# Substitutions in a minibinder against an ABM domain-containing protein

Our target is an ABM domain-containing protein from Gammaproteobacteria: MNPQIVIALYKPHEGKDADLRALIDQHIPTLRKLELITDRPALLARSRNGTYVEIFEWRESGRAHEHPEVARIWEAMEQVADLPSLDSLEEASRAFPHFQPVR

We start from this 93-residue minibinder: SSDYRASEADQERIRALLAEIRALKRAGLEDPAIRRRIDEIAAEIEQIVEGDEDAAELIRAFLRGAERIKSSQRYARLVDDFFAFMESWLESQ

Modelled complex:
């Protein structure tokens, strides 16, 4: 297998932080139940502009999108958040970026 | 088969195709013509690697996902998954 670490960003729409957090809380447990990620603990952090940064490790990239449970979570996330690229964060331009831990 | 190894010419062609996908991503994934071109490139790569059944199946999974996913943000994530797989696969050759 070719495990790879991924950085997923979720920027909540105005007023939707709690709704997004509930979906984030489901996300890693669902991926782990489906055996899509390794045993490496996921990390959840938050940028200064309120974007969540979730870091986790695929067992093999490209498998998750075919699972209806995963698609449902990702589609629900889009109703309450944007899924921006890393370079949308001011932290991405820093030599030594810092994030707030979430859990 | 488990013994498949891509020729150097095939590896070079795949690198060129991935570079084209990289350029297309910069042009904007909301454009259906861009998405169609990326899907066409992935199908070409599938044909090149068809001797590696595991790789070919992953590319077919990408193409099925590309057909179903409407959102440009989710398509971008699908394309990045594909890219990550193909780069790792090339390194293993």
């Amino acid at each position: 297998m070719n495990p790879q670490i991924v950085i997923a960003l979720y920027k909540p729409h105005e007023g939707k932080d709690a709704d997004l957090r509930a979906l984030i809380d489901q996300h890693i447990p669902t991926l782990r139940k489906l055996e899509l990620i390794t045993d490496r603990p996921a990390l959840l952090a938050r940028s200064r502009n309120g974007t969540y940064v979730e870091i986790f490790e695929w067992r093999e990239s490209g498998r998750a999108h075919e699972h209806p449970e995963v698609a449902r979570i990702w589609e629900a996330m889009e109703q309450v958040a944007d899924l921006p690229s890393l370079d949308s964060l001011e932290e991405a331009s820093r030599a030594f970026p810092h994030f707030q831990p979430v859990r | 088969s488990s013994d498949y190894r891509a020729s150097e010419a095939d590896q070079e062609r795949i690198r060129a195709l991935l570079a084209e996908i990289r350029a297309l991503k910069r042009a904007g994934l909301e454009d259906p013509a861009i998405r169609r071109r990326i899907d066409e490139i992935a199908a070409e790569i599938e044909q090149i690697v068809e001797g590696d059944e595991d790789a070919a199946e992953l590319i077919r999974a990408f193409l099925r996902g590309a057909e179903r996913i409407k959102s440009s943000q989710r398509y971008a994530r699908l394309v990045d998954d594909f890219f990550a797989f193909m780069e790792s696969w090339l390194e293993s050759q």

Nothing here is measured in the lab: the structures and the effects on binding are all computed predictions.

## Round 1: R74E

We begin in the binder's fourth helix with R74E, which is predicted to bind far worse. The original arginine forms a salt bridge with target Glu75 and rests against Glu78. The variant cannot be placed reliably on the target, so we can only infer that a negative charge is repelled by those acidic neighbours. We keep the starting design.

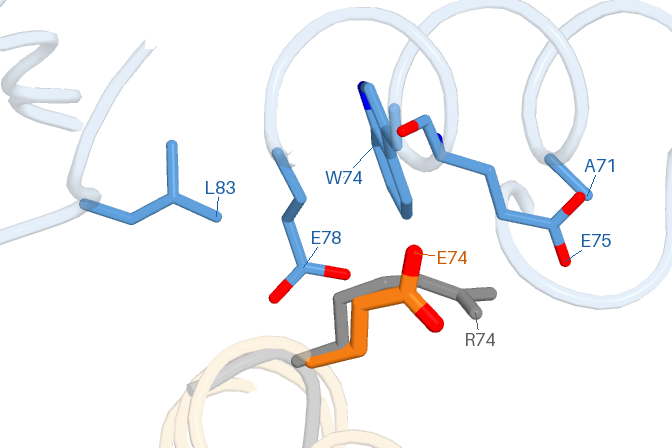
R74E is overlaid on the starting pose, with the old side chain gray, the new one orange and target residues, including Glu75 and Glu78, blue. Each close-up shows one of several predicted models, with close polar atoms joined by dashes; the text counts only contacts that most of the models share.

## Round 2: L58T and A84V

Next come L58T in helix 3 and A84V in helix 4, a pair predicted to be damaging. Binder Leu58 lies against target Glu60, Gly62 and Arg63, whereas the shorter threonine finds no lasting partner. Valine touches target Gln4, but alanine's backbone hydrogen bond to it disappears. Either loss could matter, and neither substitution stays.

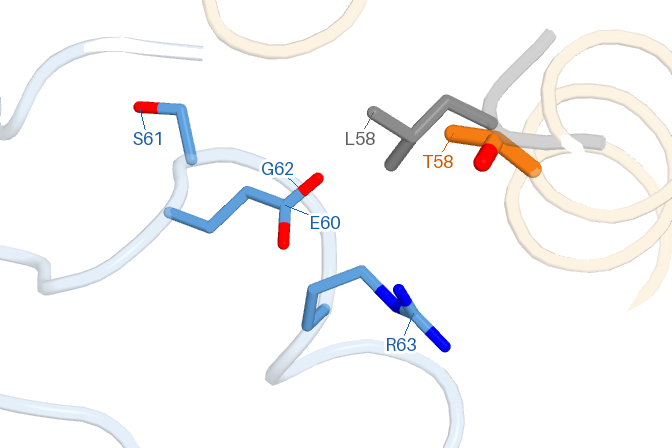
Here is L58T beside target Glu60, Gly62 and Arg63.

## Round 3: R77K and F85Q

Together, R77K and F85Q in helix 4 are predicted to be tolerated, without gain. Lysine gives up arginine's hydrogen bond to the backbone of target Leu9 and only grazes Leu83. Glutamine replaces a scarcely engaged phenylalanine and hydrogen-bonds to target Ser61. Gains and losses may cancel, and the starting design stands.

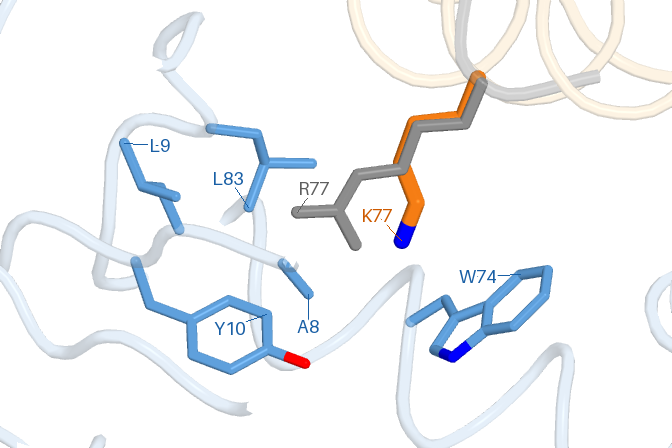
R77K appears with target Leu9, Trp74 and Leu83.

## Round 4: L78M and D81E

With L78M and D81E, also in helix 4, the design is predicted to bind worse. Methionine leans on target His65 as leucine does. The longer glutamate trades aspartate's contacts with target Ser61 and Gly62 for hydrogen bonds to Trp58 and His65. These contacts don't explain the decline, and we drop the pair.

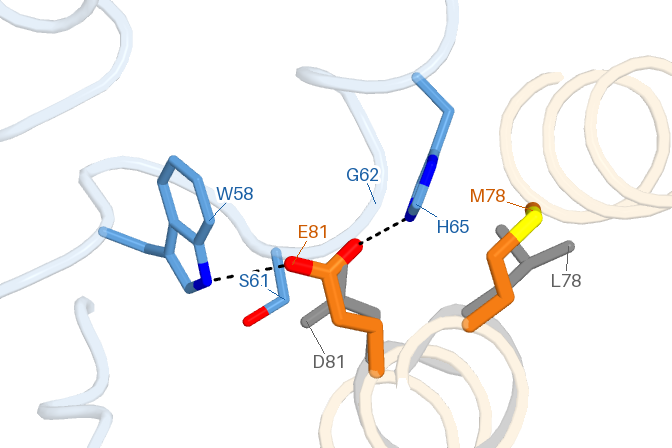
D81E and L78M are shown near target Trp58, Ser61 and His65.

## Round 5: R74L and S88N

Now we try R74L and S88N along the same helix, and this variant is predicted to bind better. Leucine sacrifices the salt bridge to target Glu75 but settles against Trp74 and Glu78. Asparagine touches target Asn2, as serine does. Hydrophobic packing against the tryptophan ring is a plausible cause, though this round cannot separate the substitutions. Both enter the best design so far.

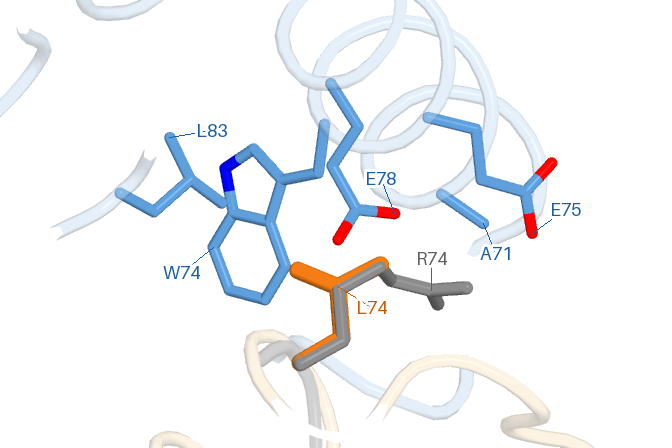
We see R74L with target Trp74, Glu75 and Glu78.

## Round 6: Q73E and N88D

Adding Q73E and N88D to helix 4 gives a design that is inferior by the score. Binder Gln73 hydrogen-bonds to target Glu78; glutamate loses that bond and brings negative charge near both Glu78 and Asp82. Repulsion may outweigh the new aspartate's hydrogen bond to the backbone of target Asn2. We retain both amides.

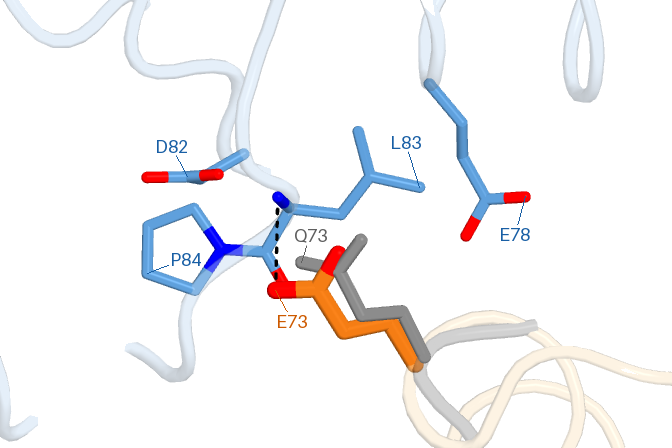
Q73E is drawn alongside target Glu78, Asp82 and Leu83.

## Round 7: R64F and R77V

R64F in helix 3, with R77V in helix 4, is predicted to be severely damaging. Binder Arg64 forms a salt bridge with target Glu66, while phenylalanine makes no consistent contact. Valine, replacing a loosely engaged arginine, meets target Trp74. The lost charge pair is a likely contributor, though valine may share the blame. We discard both.

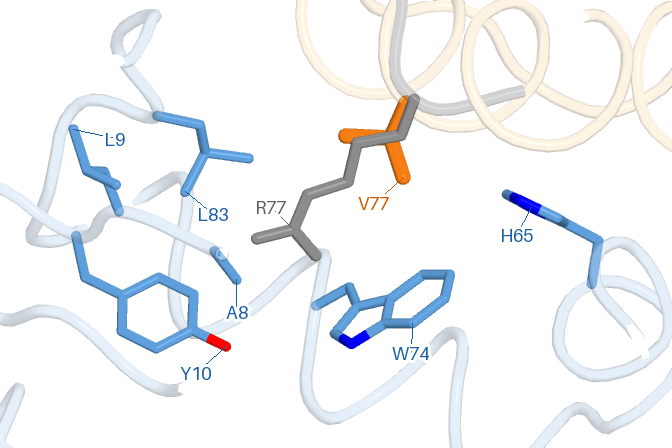
This view shows R77V near target Leu9, Trp74 and Leu83.

## Round 8: L74Y and N88L

The helix 4 pair L74Y and N88L is predicted to bind much worse. Tyrosine extends leucine's contacts to target Met77 and Leu83 and bonds to the Trp74 backbone, while binder Leu88 reaches target Gln4. Elsewhere, binder Arg64 loses its salt bridge, and binder Ser71 and Gln73 lose their earlier hydrogen bonds to target Glu78, though Ser71 gains one through its backbone. Perhaps the added bulk shifts the binder. Neither substitution is kept.

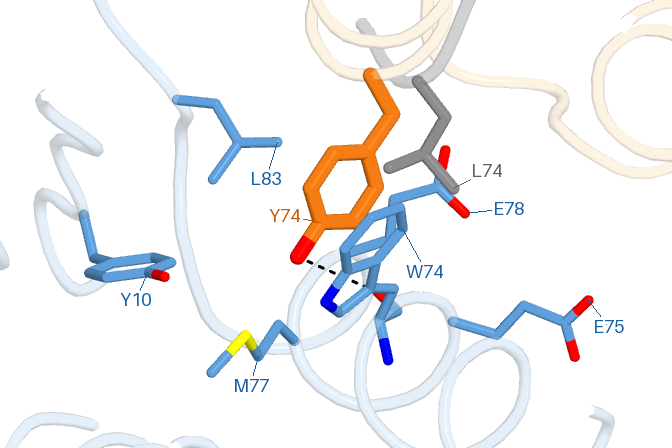
L74Y sits among target Trp74, Met77, Glu78 and Leu83.

## Round 9: A61R and L74W

Combining A61R in helix 3 with L74W in helix 4 is predicted to be damaging. Where alanine only brushes target Glu66, arginine forms salt bridges with Glu60 and Glu66, but also approaches the target's positive Arg63. Tryptophan keeps leucine's contact with target Trp74 and loses Glu78. Repulsion or a poor fit could be responsible, and we stay with the round 5 design.

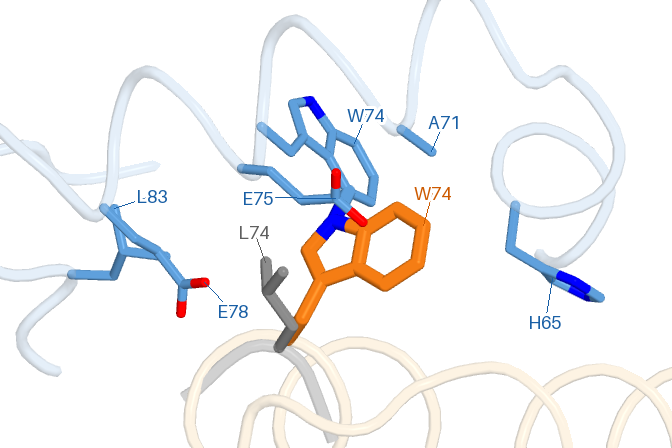
Here L74W appears with target Trp74, Glu75 and Glu78.

## Round 10: S92D

The single substitution S92D, at the end of helix 4, is predicted to be advantageous. Serine has no stable contact, and aspartate merely skims target Asn2. Farther away, binder Arg68 gains a hydrogen bond to target His65. The local contacts offer little explanation, but Asp92 joins the best design so far.

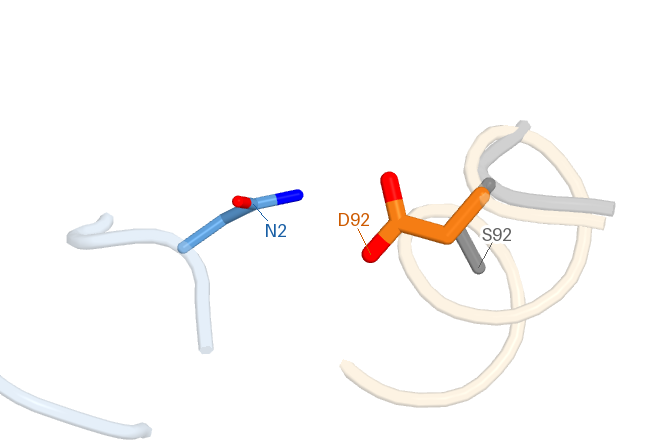
S92D is shown with target Asn2.

## Round 11: A19E and L58E

A19E in helix 1 and L58E in helix 3 leave predicted binding about the same. Binder position 19 has no steady partner either way. At binder position 58, glutamate exchanges leucine's packing against target Gly62 and Arg63 for a salt bridge to Arg63, possibly offset by repulsion from target Glu60. We don't adopt the pair.

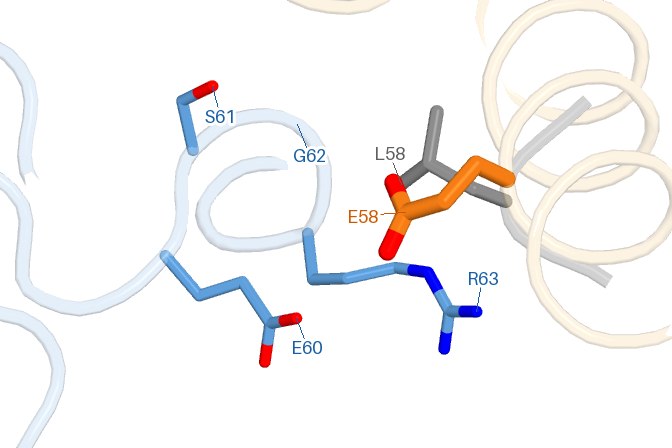
L58E is drawn near target Glu60, Gly62 and Arg63.

## Round 12: A42M and L58E

Paired instead with A42M in helix 2, L58E yields a design that is superior by the score. The glutamate is still near target Glu60, but now hydrogen-bonds to the backbone of Ser61 and Gly62, which leucine's side chain cannot do. Binder Ala61 and Phe62 gain packing nearby, while binder Arg68 loses its bonds to target His65.

Neither alanine nor methionine at binder position 42 holds a target contact, so why this pairing differs from the previous one is unclear. We carry both substitutions forward.

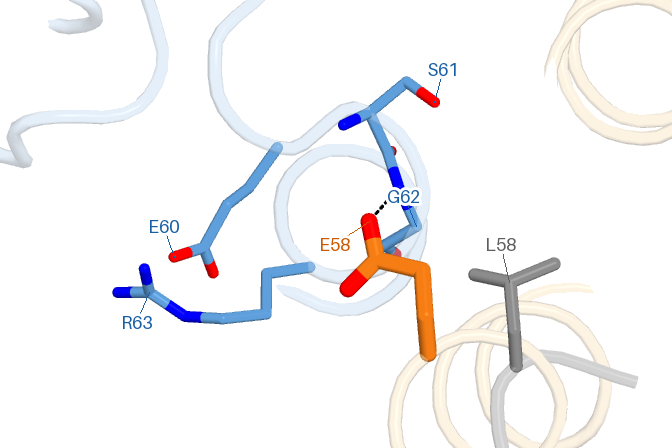
We see L58E beside target Glu60, Ser61 and Gly62.

## Round 13: D81M and N88S

Back in helix 4, the variant with D81M and N88S is predicted to bind worse. Binder Asp81 by now hydrogen-bonds to target Trp58 and His65; methionine loses both bonds and rests on Trp74. Of asparagine's contacts with target Met1, Asn2 and Gln4, serine keeps only Met1. Binder Glu58 also loses its bonds to the target backbone. We set this pair aside.

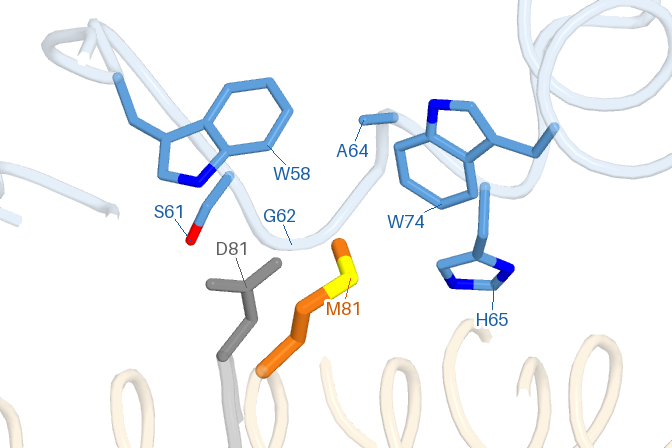
D81M appears among target Trp58, His65 and Trp74.

## Round 14: N88Y and D92F

N88Y and D92F, near the end of helix 4, are predicted to be tolerated. Tyrosine touches target Asn2 but lacks asparagine's hydrogen bond, and phenylalanine lets go of target Met1, which aspartate now touches. Binder Arg68 gains a salt bridge to target Glu75, which may compensate. The best design so far is unchanged.

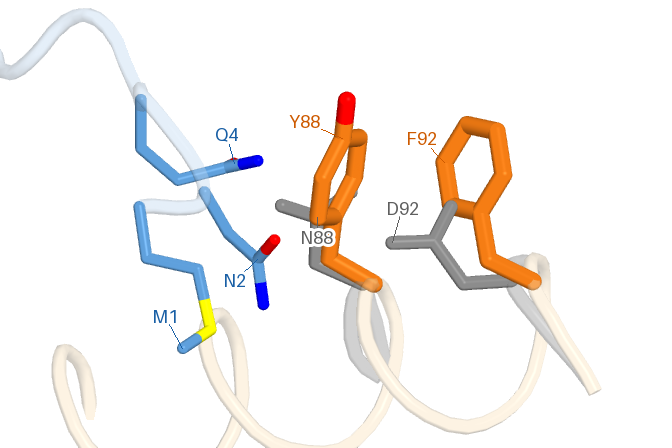
N88Y and D92F are shown with target Met1, Asn2 and Gln4.

## Round 15: N88S

On its own, N88S is about level by the score, and we keep asparagine. Serine preserves the hydrogen bond to the backbone of target Asn2 while shedding the surrounding packing. This points to D81M as the harmful substitution in round 13. It also suggests, although the background has changed, that R74L drives the gain in round 5.

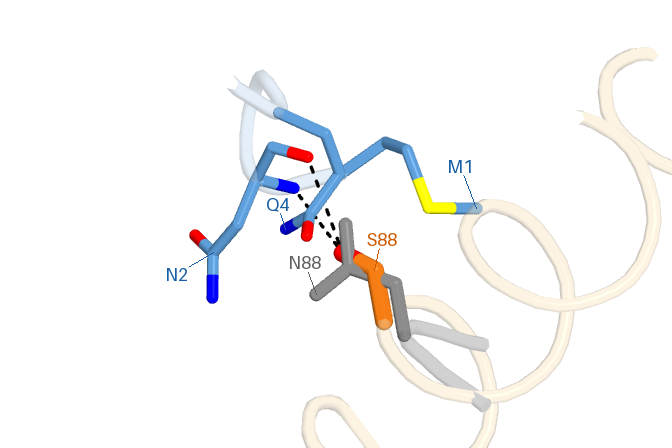
Here is N88S near target Met1, Asn2 and Gln4.

## Round 16: N88Q

At the same position, N88Q is predicted to bind about equally well. The longer glutamine lies against target Met1 and Asn2 without asparagine's hydrogen bond, so that bond appears dispensable. Asparagine stays.

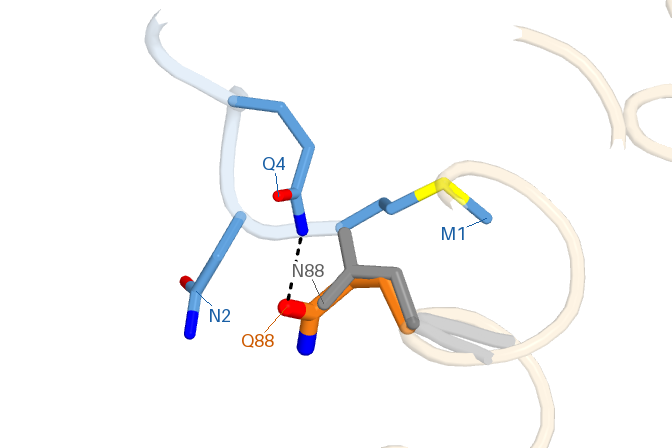
N88Q is drawn beside target Met1, Asn2 and Gln4.

## A42M, L58E, R74L, S88N and S92D together

The best design overall comes from round 12. Its interface is modelled with confidence, and it is predicted to bind far better than the starting design.

Its sequence is: SSDYRASEADQERIRALLAEIRALKRAGLEDPAIRRRIDEIMAEIEQIVEGDEDAAEEIRAFLRGAERIKSSQLYARLVDDFFAFMENWLEDQ

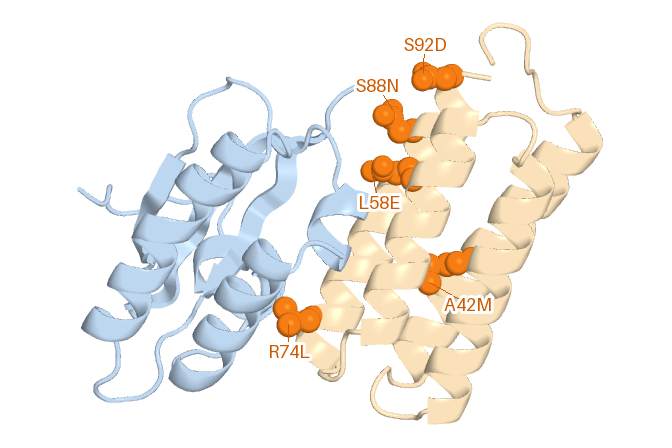
The whole complex shows the target in pale blue and the binder in pale orange, with side chains that differ from the start as orange spheres.

So what does this target want? The predictions favor an interface carried by binder helices 3 and 4. In helix 4, they favor leucine at 74 against target Trp74, a neutral glutamine at 73 bonding to target Glu78, and a short aspartate at 81 bonding to target Trp58 and His65. In helix 3, they favor arginine at 64, paired with target Glu66, and glutamate at 58 when it reaches the backbone of target Ser61 and Gly62, as it does alongside binder Met42. Near the binder's end, aspartate is preferred to serine at 92, while 88 accepts several polar side chains.

They argue against acids at binder positions 73 and 74, large aromatic rings at 74, longer side chains at 81, and removing Arg64, although much of that evidence comes from paired substitutions. Across these rounds, the predictions favor side chains of fitting size and charge over ones that simply touch more of the target.